Q: A methionine of the target, a PPC domain-containing protein from Actinomycetes, lies against two helices of a 64-residue minibinder.

The target reads: MLTQVTGQFGPVVVARLDPHADLLECLYEIARTNNMKAGVILSITGSLEHAVLQKFEKGSGNEDTIGVLEVEGPMEASGHGVIGIVDAPERGDVPFGVGGYVHGEPYVHVHLSVTSAEHNLVGHVMKGCRVRSHQPISHFTIMVAPVEGVALKHTIDGTPESGRRGVYHLLETTN

The binder starts as: VKKIIFPGLDYDDLEFIYREVKRAAKNGEDFEEFLSKFAKKYGLEDNYDALYEFFLDRYEDALN

A model of the two together, with the target as the first chain:
Amino acid sequence: MLTQVTGQFGPVVVARLDPHADLLECLYEIARTNNMKAGVILSITGSLEHAVLQKFEKGSGNEDTIGVLEVEGPMEASGHGVIGIVDAPERGDVPFGVGGYVHGEPYVHVHLSVTSAEHNLVGHVMKGCRVRSHQPISHFTIMVAPVEGVALKHTIDGTPESGRRGVYHLLETTN
Amino acid sequence: VKKIIFPGLDYDDLEFIYREVKRAAKNGEDFEEFLSKFAKKYGLEDNYDALYEFFLDRYEDALN
Repeated sequence: MLTQVTGQFGPVVVARLDPHADLLECLYEIARTNNMKAGVILSITGSLEHAVLQKFEKGSGNEDTIGVLEVEGPMEASGHGVIGIVDAPERGDVPFGVGGYVHGEPYVHVHLSVTSAEHNLVGHVMKGCRVRSHQPISHFTIMVAPVEGVALKHTIDGTPESGRRGVYHLLETTN
Repeated sequence: VKKIIFPGLDYDDLEFIYREVKRAAKNGEDFEEFLSKFAKKYGLEDNYDALYEFFLDRYEDALN
């Protein structure tokens, strides 16, 4: 089935990224500066000079395997994603999980489609997606809306009662 | 298109490693020395060549 909470859009953040800027790092900055506990990345539109995308590959044995694609531009990019907050208060300032998440910092999750002369690729955004512009001011614009009244909490379930370890999303209403 | 395969790693493993690479760069640790010790510590020796290939440029960027 599902778990759901209801929030409402707050003011949309419209941001223009500088030439060569890292897409993922810019999204983290937006999440921090706007104190987002939940957010929707409504639009990522523009050109990239380089992209780094993560995807599943066929594993060996019983293990999952990931591939990382490094794609040279020029390419057009279209993307969407979600923003949340890392919520693991029992960890304090100690990083947890394989992503090195720290309690109270943003969680940013983006899937991006890129199109170049020879490739149409989709993947999970990693650091290294850099804005392309021949001009000193780009036309790379993103639109991000906070979802007010809710929190998307990226956390770890390490309780012995669950018998499971892993990263989970908790959905909560806020006051 | 360059593809690098990381057997046995998941989506979050690479972000953890990236954070540790950035920390090593900022602390002035030699990249090869850091990566050799890191791979041994976490049982990632089978991924060493892939980690080296993917993270060398990211280490150098973190040096500023």

What is the evidence for how they fit?

A: Every structure and every effect on binding here is computed, with nothing measured. The binder's first strand pairs with the target strand running through Ile66, Val68 and Glu70, while its helices cover Met126, that methionine, and reach a glycine-rich target loop. Replacements are always in the binder, and the reference is the best design so far.

Q: Binder Lys2 makes a backbone hydrogen bond with target Glu70, and Phe16 rests on target Gly99. Does predicted binding get worse or better with p.Lys2Trp + p.Phe16Thr?

A: Worse, most likely, and no reliable pose emerges. Tryptophan may be awkward at the strand's start, or threonine may suit the helix poorly.

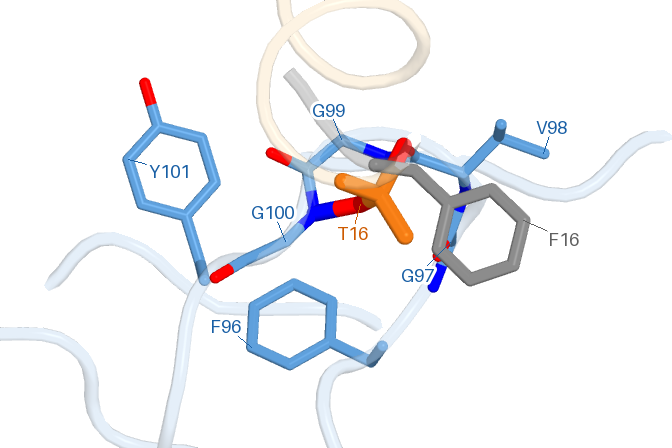
Replacement p.Phe16Thr beside target residues Phe96 to Tyr101, with the old side chain gray, the new one orange and the target blue. Dashes in these pictures mark polar contacts in a single prediction; some don't hold up in repeat predictions, and the text doesn't count them.

Q: Binder Leu9 grazes target residues 64 to 66, Asp12 hydrogen-bonds to target Tyr101, and Leu14 lies against target Ile66 and Met126. Is it correct that p.Leu9Tyr + p.Asp12Thr + p.Leu14Gln outperforms the reference?

A: Incorrect; it is predicted to underperform, with its placement uncertain. Polar glutamine between two greasy side chains is a plausible cause, though the other replacements may contribute.

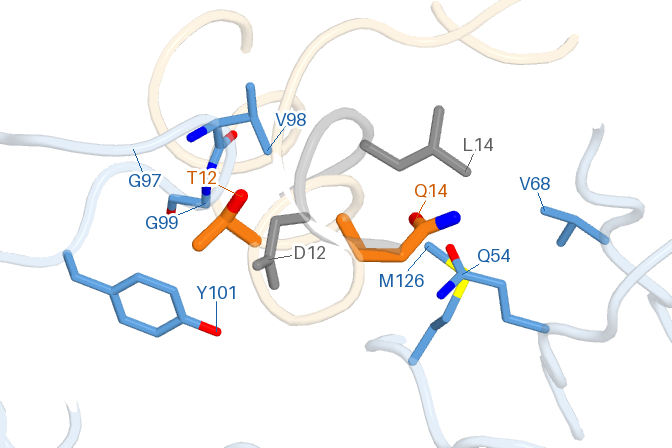
Replacements p.Leu14Gln and p.Asp12Thr, overlaid on the earlier pose, near target Gln54, Tyr101 and Met126.

Q: Binder Ile4 pairs its backbone with target Val68, and Asp12 bonds to target Tyr101. Is p.Ile4Met + p.Asp12Glu an improvement?

A: No, it's on par in the model. Met4 keeps the pairing. The longer Glu12 leans on target Tyr101 and bonds to His154, while binder Phe54 loses target Met126. Gains and losses may cancel.

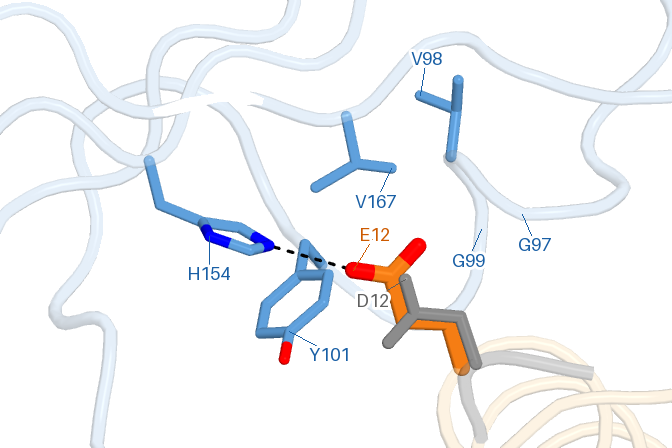
Replacement p.Asp12Glu with target Tyr101, His154 and Val167.

Q: Binder Val1 touches target Leu69, Val71, His119 and Leu121. Lys3 sits near target Lys55, touches Leu69 and forms a salt bridge with Glu57. Leu14 covers target Ile66 and Met126. How does p.Val1Tyr + p.Lys3Asp + p.Leu14Tyr affect binding?

A: It most likely gets worse; the mutant finds no dependable pose. Aspartate would repel target Glu57, and either tyrosine could crowd its patch.

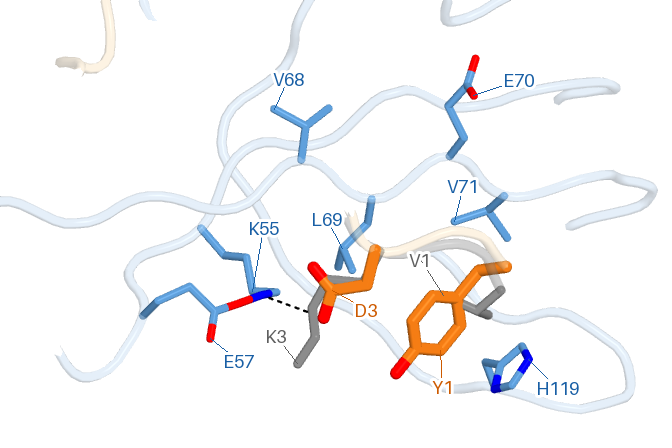
Replacements p.Val1Tyr and p.Lys3Asp near target Lys55, Glu57, Leu69 and Val71.

Q: Binder Asp13 has no lasting target contact, Phe16 meets target Gly99, and Phe54 sits on target Val52, Val68, Glu70 and Met126. Does p.Asp13His + p.Phe16Leu + p.Phe54Leu outperform the reference?

A: It underperforms in the prediction, without a settled position. Leucine may underfill the broad, mostly hydrophobic patch beneath binder Phe54, although that replacement is not isolated.

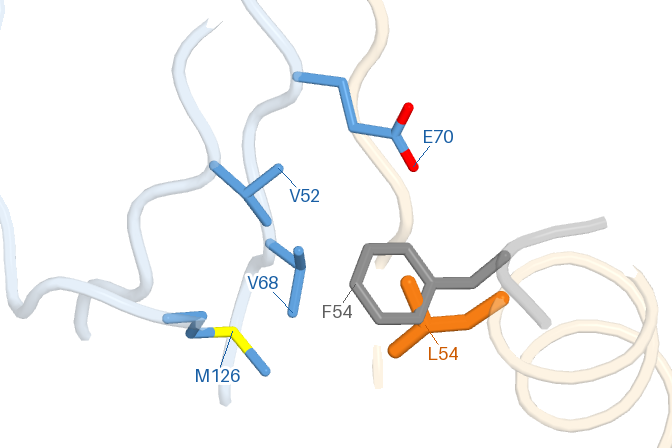
Replacement p.Phe54Leu facing target Val52, Val68, Glu70 and Met126.

Q: Binder Glu15 only brushes target Leu24, Val98 and Lys127, and Phe16 is still on target Gly99. Is p.Glu15Leu + p.Phe16Leu an improvement?

A: No, it's predicted to be on par. Leu15 reaches target Tyr101, and Leu16 meets target Phe96 and Gly100. Since Leu16 is tolerated here, the previous loss more likely came from binder position 13 or 54.

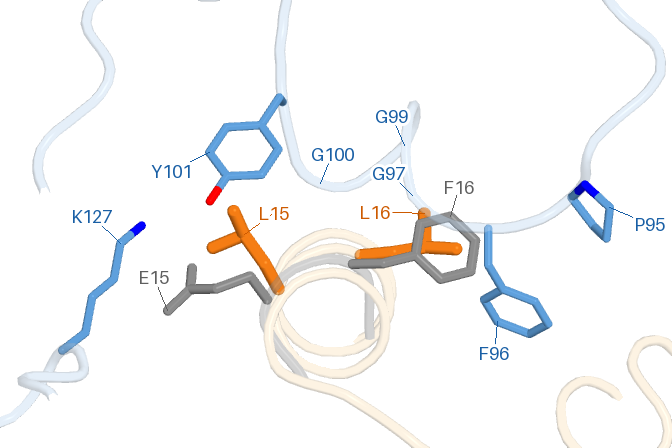
Replacements p.Phe16Leu and p.Glu15Leu beside target Phe96, Gly100 and Tyr101.

Q: Binder Phe6 pairs with target Ile66 and touches Val68, which also lies under binder Phe54. Is binding worse or better with p.Phe6Trp + p.Phe54Tyr?

A: Worse, most likely, with no trustworthy pose. Both side chains grow and gain a polar group, which the hydrophobic surface around target Val68 may not accommodate.

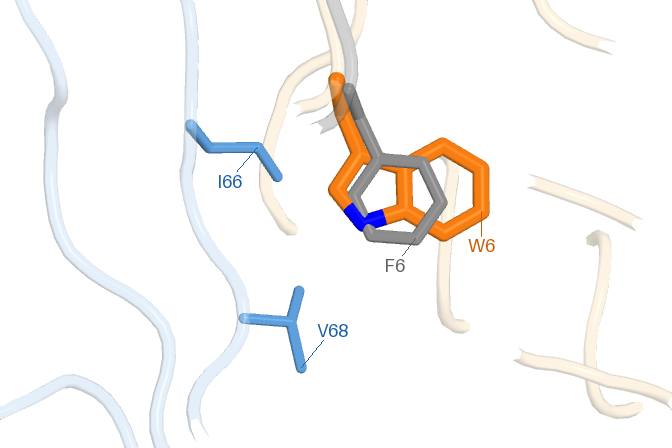
Replacement p.Phe6Trp next to target Ile66 and Val68.

Q: Binder Ile4 holds target Val68 through its backbone, while Glu20 makes no regular target contact. Is it correct that p.Ile4Tyr + p.Glu20Leu outperforms the reference?

A: Correct; it is predicted to, and becomes the new reference. Tyr4 keeps the pairing, lies across target Val68 and Glu70, and hydrogen-bonds to Glu70. Elsewhere, binder Tyr11 gains target Met126, and Asp13 bonds to the target Gly97 backbone. Leu20 stays clear of the target, so the likelier contributor is tyrosine, whose ring and hydroxyl suit a greasy residue beside an acid.

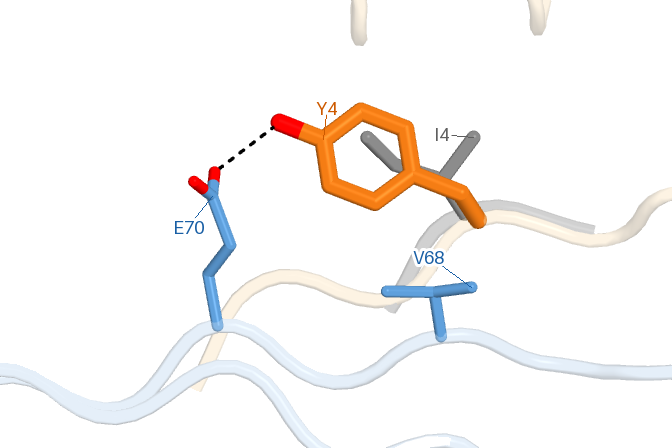
Replacement p.Ile4Tyr with target Val68 and Glu70.

Q: Binder Leu9 now touches target Phe96, Tyr11 lies against target Gln54, His124 and Met126, and Lys37 has no steady partner on the target. Is p.Leu9Val + p.Tyr11His + p.Lys37Glu an improvement?

A: Yes, a predicted improvement, and all three carry forward. His11 makes a backbone hydrogen bond to target Gln54 and nestles against Ile66 and His124, while binder Glu15 picks up target Met126. Val9 only skims the target and Glu37 stays away. The smaller ring at 11 may fit better, but its share is uncertain.

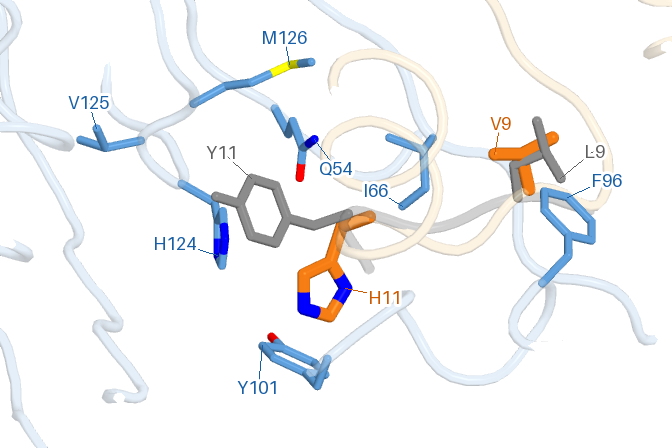
Replacements p.Tyr11His and p.Leu9Val among target Gln54, Ile66, Phe96 and His124.

Q: Binder Val1 covers target Leu69, Val71 and His119, Asp10 grazes target Ile66, and Arg19 bonds to the target Gly100 backbone. Does p.Val1Met + p.Asp10Ser + p.Arg19Lys make binding worse or better?

A: Better, most likely, so this mutant becomes the reference. Met1 and Ser10 keep the same neighbors, and Lys19 gives up the hydrogen bond. The contacts don't explain the gain.

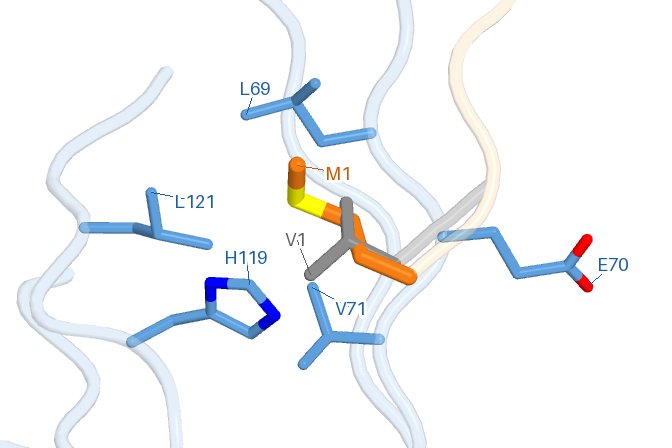
Replacement p.Val1Met against target Leu69, Val71 and His119.

Q: Binder Met1 occupies that same patch, and Ser10 hardly meets target Ile66. Does p.Met1Tyr + p.Ser10Phe outperform the reference?

A: No, it is predicted to underperform by a wide margin. Tyr1 adds target Leu121 and Phe10 brushes target Gly97, but binder Asp13 loses its bond to the target Val98 backbone, and Phe16 loses target Pro95. The added bulk may shift the helix against the loop.

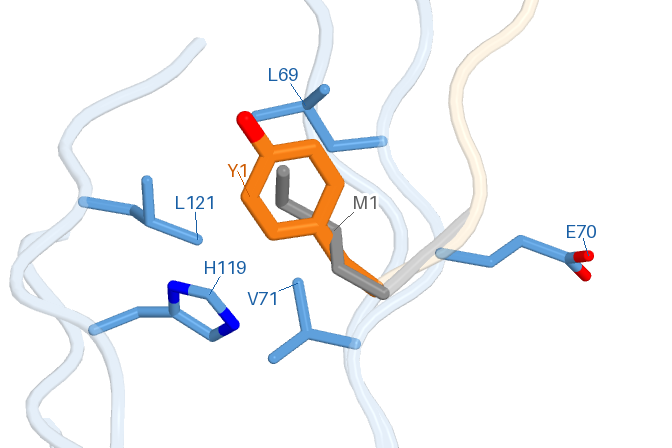
Replacement p.Met1Tyr near target Leu69, Val71, His119 and Leu121.

Q: Binder Tyr4 engages target Val68 and Glu70, His11 contacts target Gln54, Phe56, Ile66 and His124, and Lys22 sits near the like-charged target Lys127. Is p.Tyr4Ser + p.His11Tyr + p.Lys22Gln an improvement?

A: No, it's a large predicted step backward, leaving no credible pose. Earlier designs hold a pose with Tyr11, so suspicion falls more on Ser4, which would leave target Val68 less covered and favors a strand less.

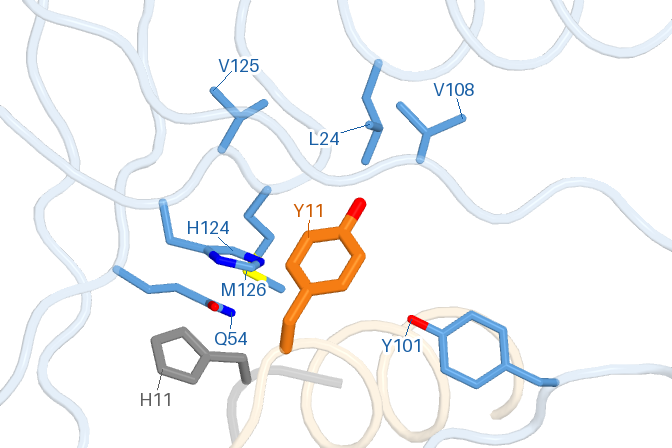
Replacement p.His11Tyr, overlaid on the earlier pose, near target Gln54, His124 and Met126.

Q: Binder Phe16 lies on target Pro95, Phe96, Gly99 and Gly100, and Lys22 still faces target Lys127. Which way does binding go with p.Phe16Ser + p.Lys22Glu?

A: It most likely gets better, and both are kept. Ser16 hydrogen-bonds to the backbone of target Gly99 and Gly100, which glycines leave accessible. Glu22 turns repulsion into a salt bridge with target Lys127, despite nearing target Glu25. Either could drive the gain. Binder Asp12 also gains target His154 and Val167, while His11 loses its bond to target Gln54 and Asp13 leaves target Gly97.

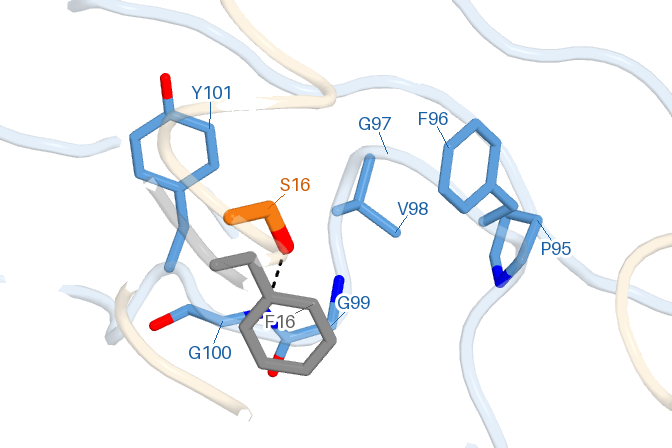
Replacement p.Phe16Ser beside target Pro95, Phe96, Gly99 and Gly100.

Q: Binder Met1 touches target Leu69, Val71 and His119, and Val9 skims target Asp64 and Ile66. Is it correct that p.Met1Val + p.Val9Leu outperforms the reference?

A: Incorrect; predicted performance is on par, and the reference stays. Both restored residues have the same neighbors as those they replace, which suggests the earlier gains owe more to the replacements accompanying Met1 and Val9.

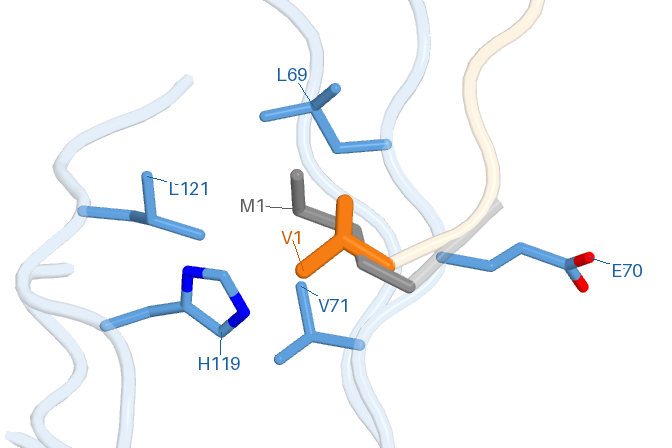
Replacement p.Met1Val with target Leu69, Val71 and His119.

Q: Binder Ser16 bonds to the backbone of target Gly99 and Gly100, and Tyr18 rests on target Met126 and Lys127. Is p.Ser16Ile + p.Tyr18Met an improvement?

A: No, it's a step backward in the model. Ile16 touches target Phe96 and Tyr101 but cannot make serine's hydrogen bonds, and Met18 scarcely reaches the ring's former partners. Binder Arg23 also loses its bond to target Gly100. A new salt bridge from binder Asp13 to target Arg164 apparently fails to compensate.

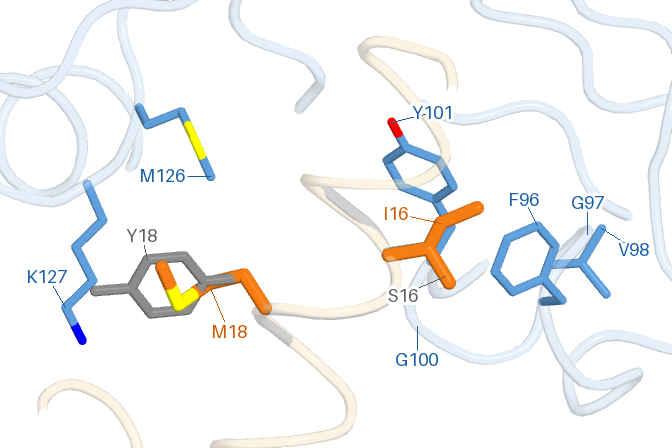
Replacements p.Ser16Ile and p.Tyr18Met near target Phe96, Tyr101, Met126 and Lys127.

Q: Binder Pro7 lightly touches target Asp64 and Thr65, while Glu15 bonds to target Tyr28 and leans on Tyr101. Is binding worse or better with p.Pro7Lys + p.Glu15Asp?

A: Better, most likely, and both are retained. Lys7 stays peripheral, but Asp15 hydrogen-bonds to target Gln54 and His124. Binder His11 gains target Lys55 and Phe56, and Asp13 regains target Gly97, although Asp12 loses its bonds to target Tyr101 and His154. The shorter acid may suit this polar spot, but removing proline could also help the strand.

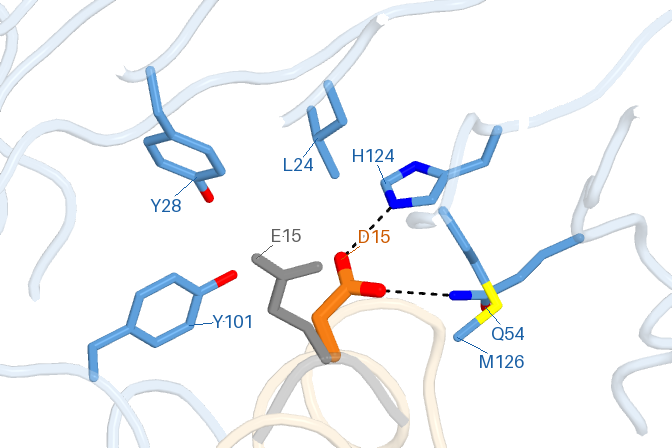
Replacement p.Glu15Asp among target Tyr28, Gln54, Tyr101 and His124.

Q: Which design is best overall?

A: That last mutant, which has a confidently modelled interface and is predicted to bind far better than the start: MKKYIFKGVSHDDLDSIYKLVERAAKNGEDFEEFLSEFAKKYGLEDNYDALYEFFLDRYEDALN

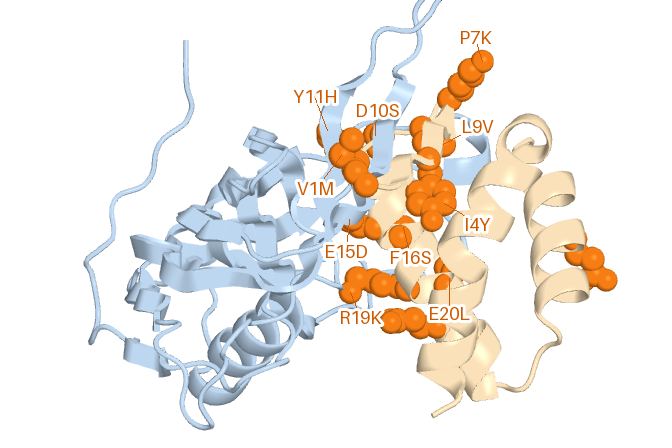
The whole final complex, with the target pale blue, the binder pale orange and side chains that differ from the start as orange spheres.

Q: What does this target want from a binder?

A: The predictions favor a strand paired to target Asp64, Ile66, Val68 and Glu70, with Lys3 reaching target Glu57 and Tyr4 covering target Val68 while bonding to Glu70. Binder Phe6, Leu14, Tyr18 and Phe54 shield the hydrophobic surface around target Ile66, Val68 and Met126. Position 1 accepts valine or methionine.

Along the first helix, they favor compact polar side chains: His11 and Asp15 for target Gln54 and His124, and Ser16 for the glycine-rich backbone. Binder Glu22 and Arg58 supply opposite charges to target Lys127 and Glu70. In the final model, binder Leu20, Phe38 and Tyr42 also gather around target Pro95.

The predictions disfavor mutants with aromatic bulk at binder positions 1, 2 or 10, an acid at 3, serine at 4, or replacements at 6, 14, 18 or 54. Every replacement comes with others, so these preferences remain inferences.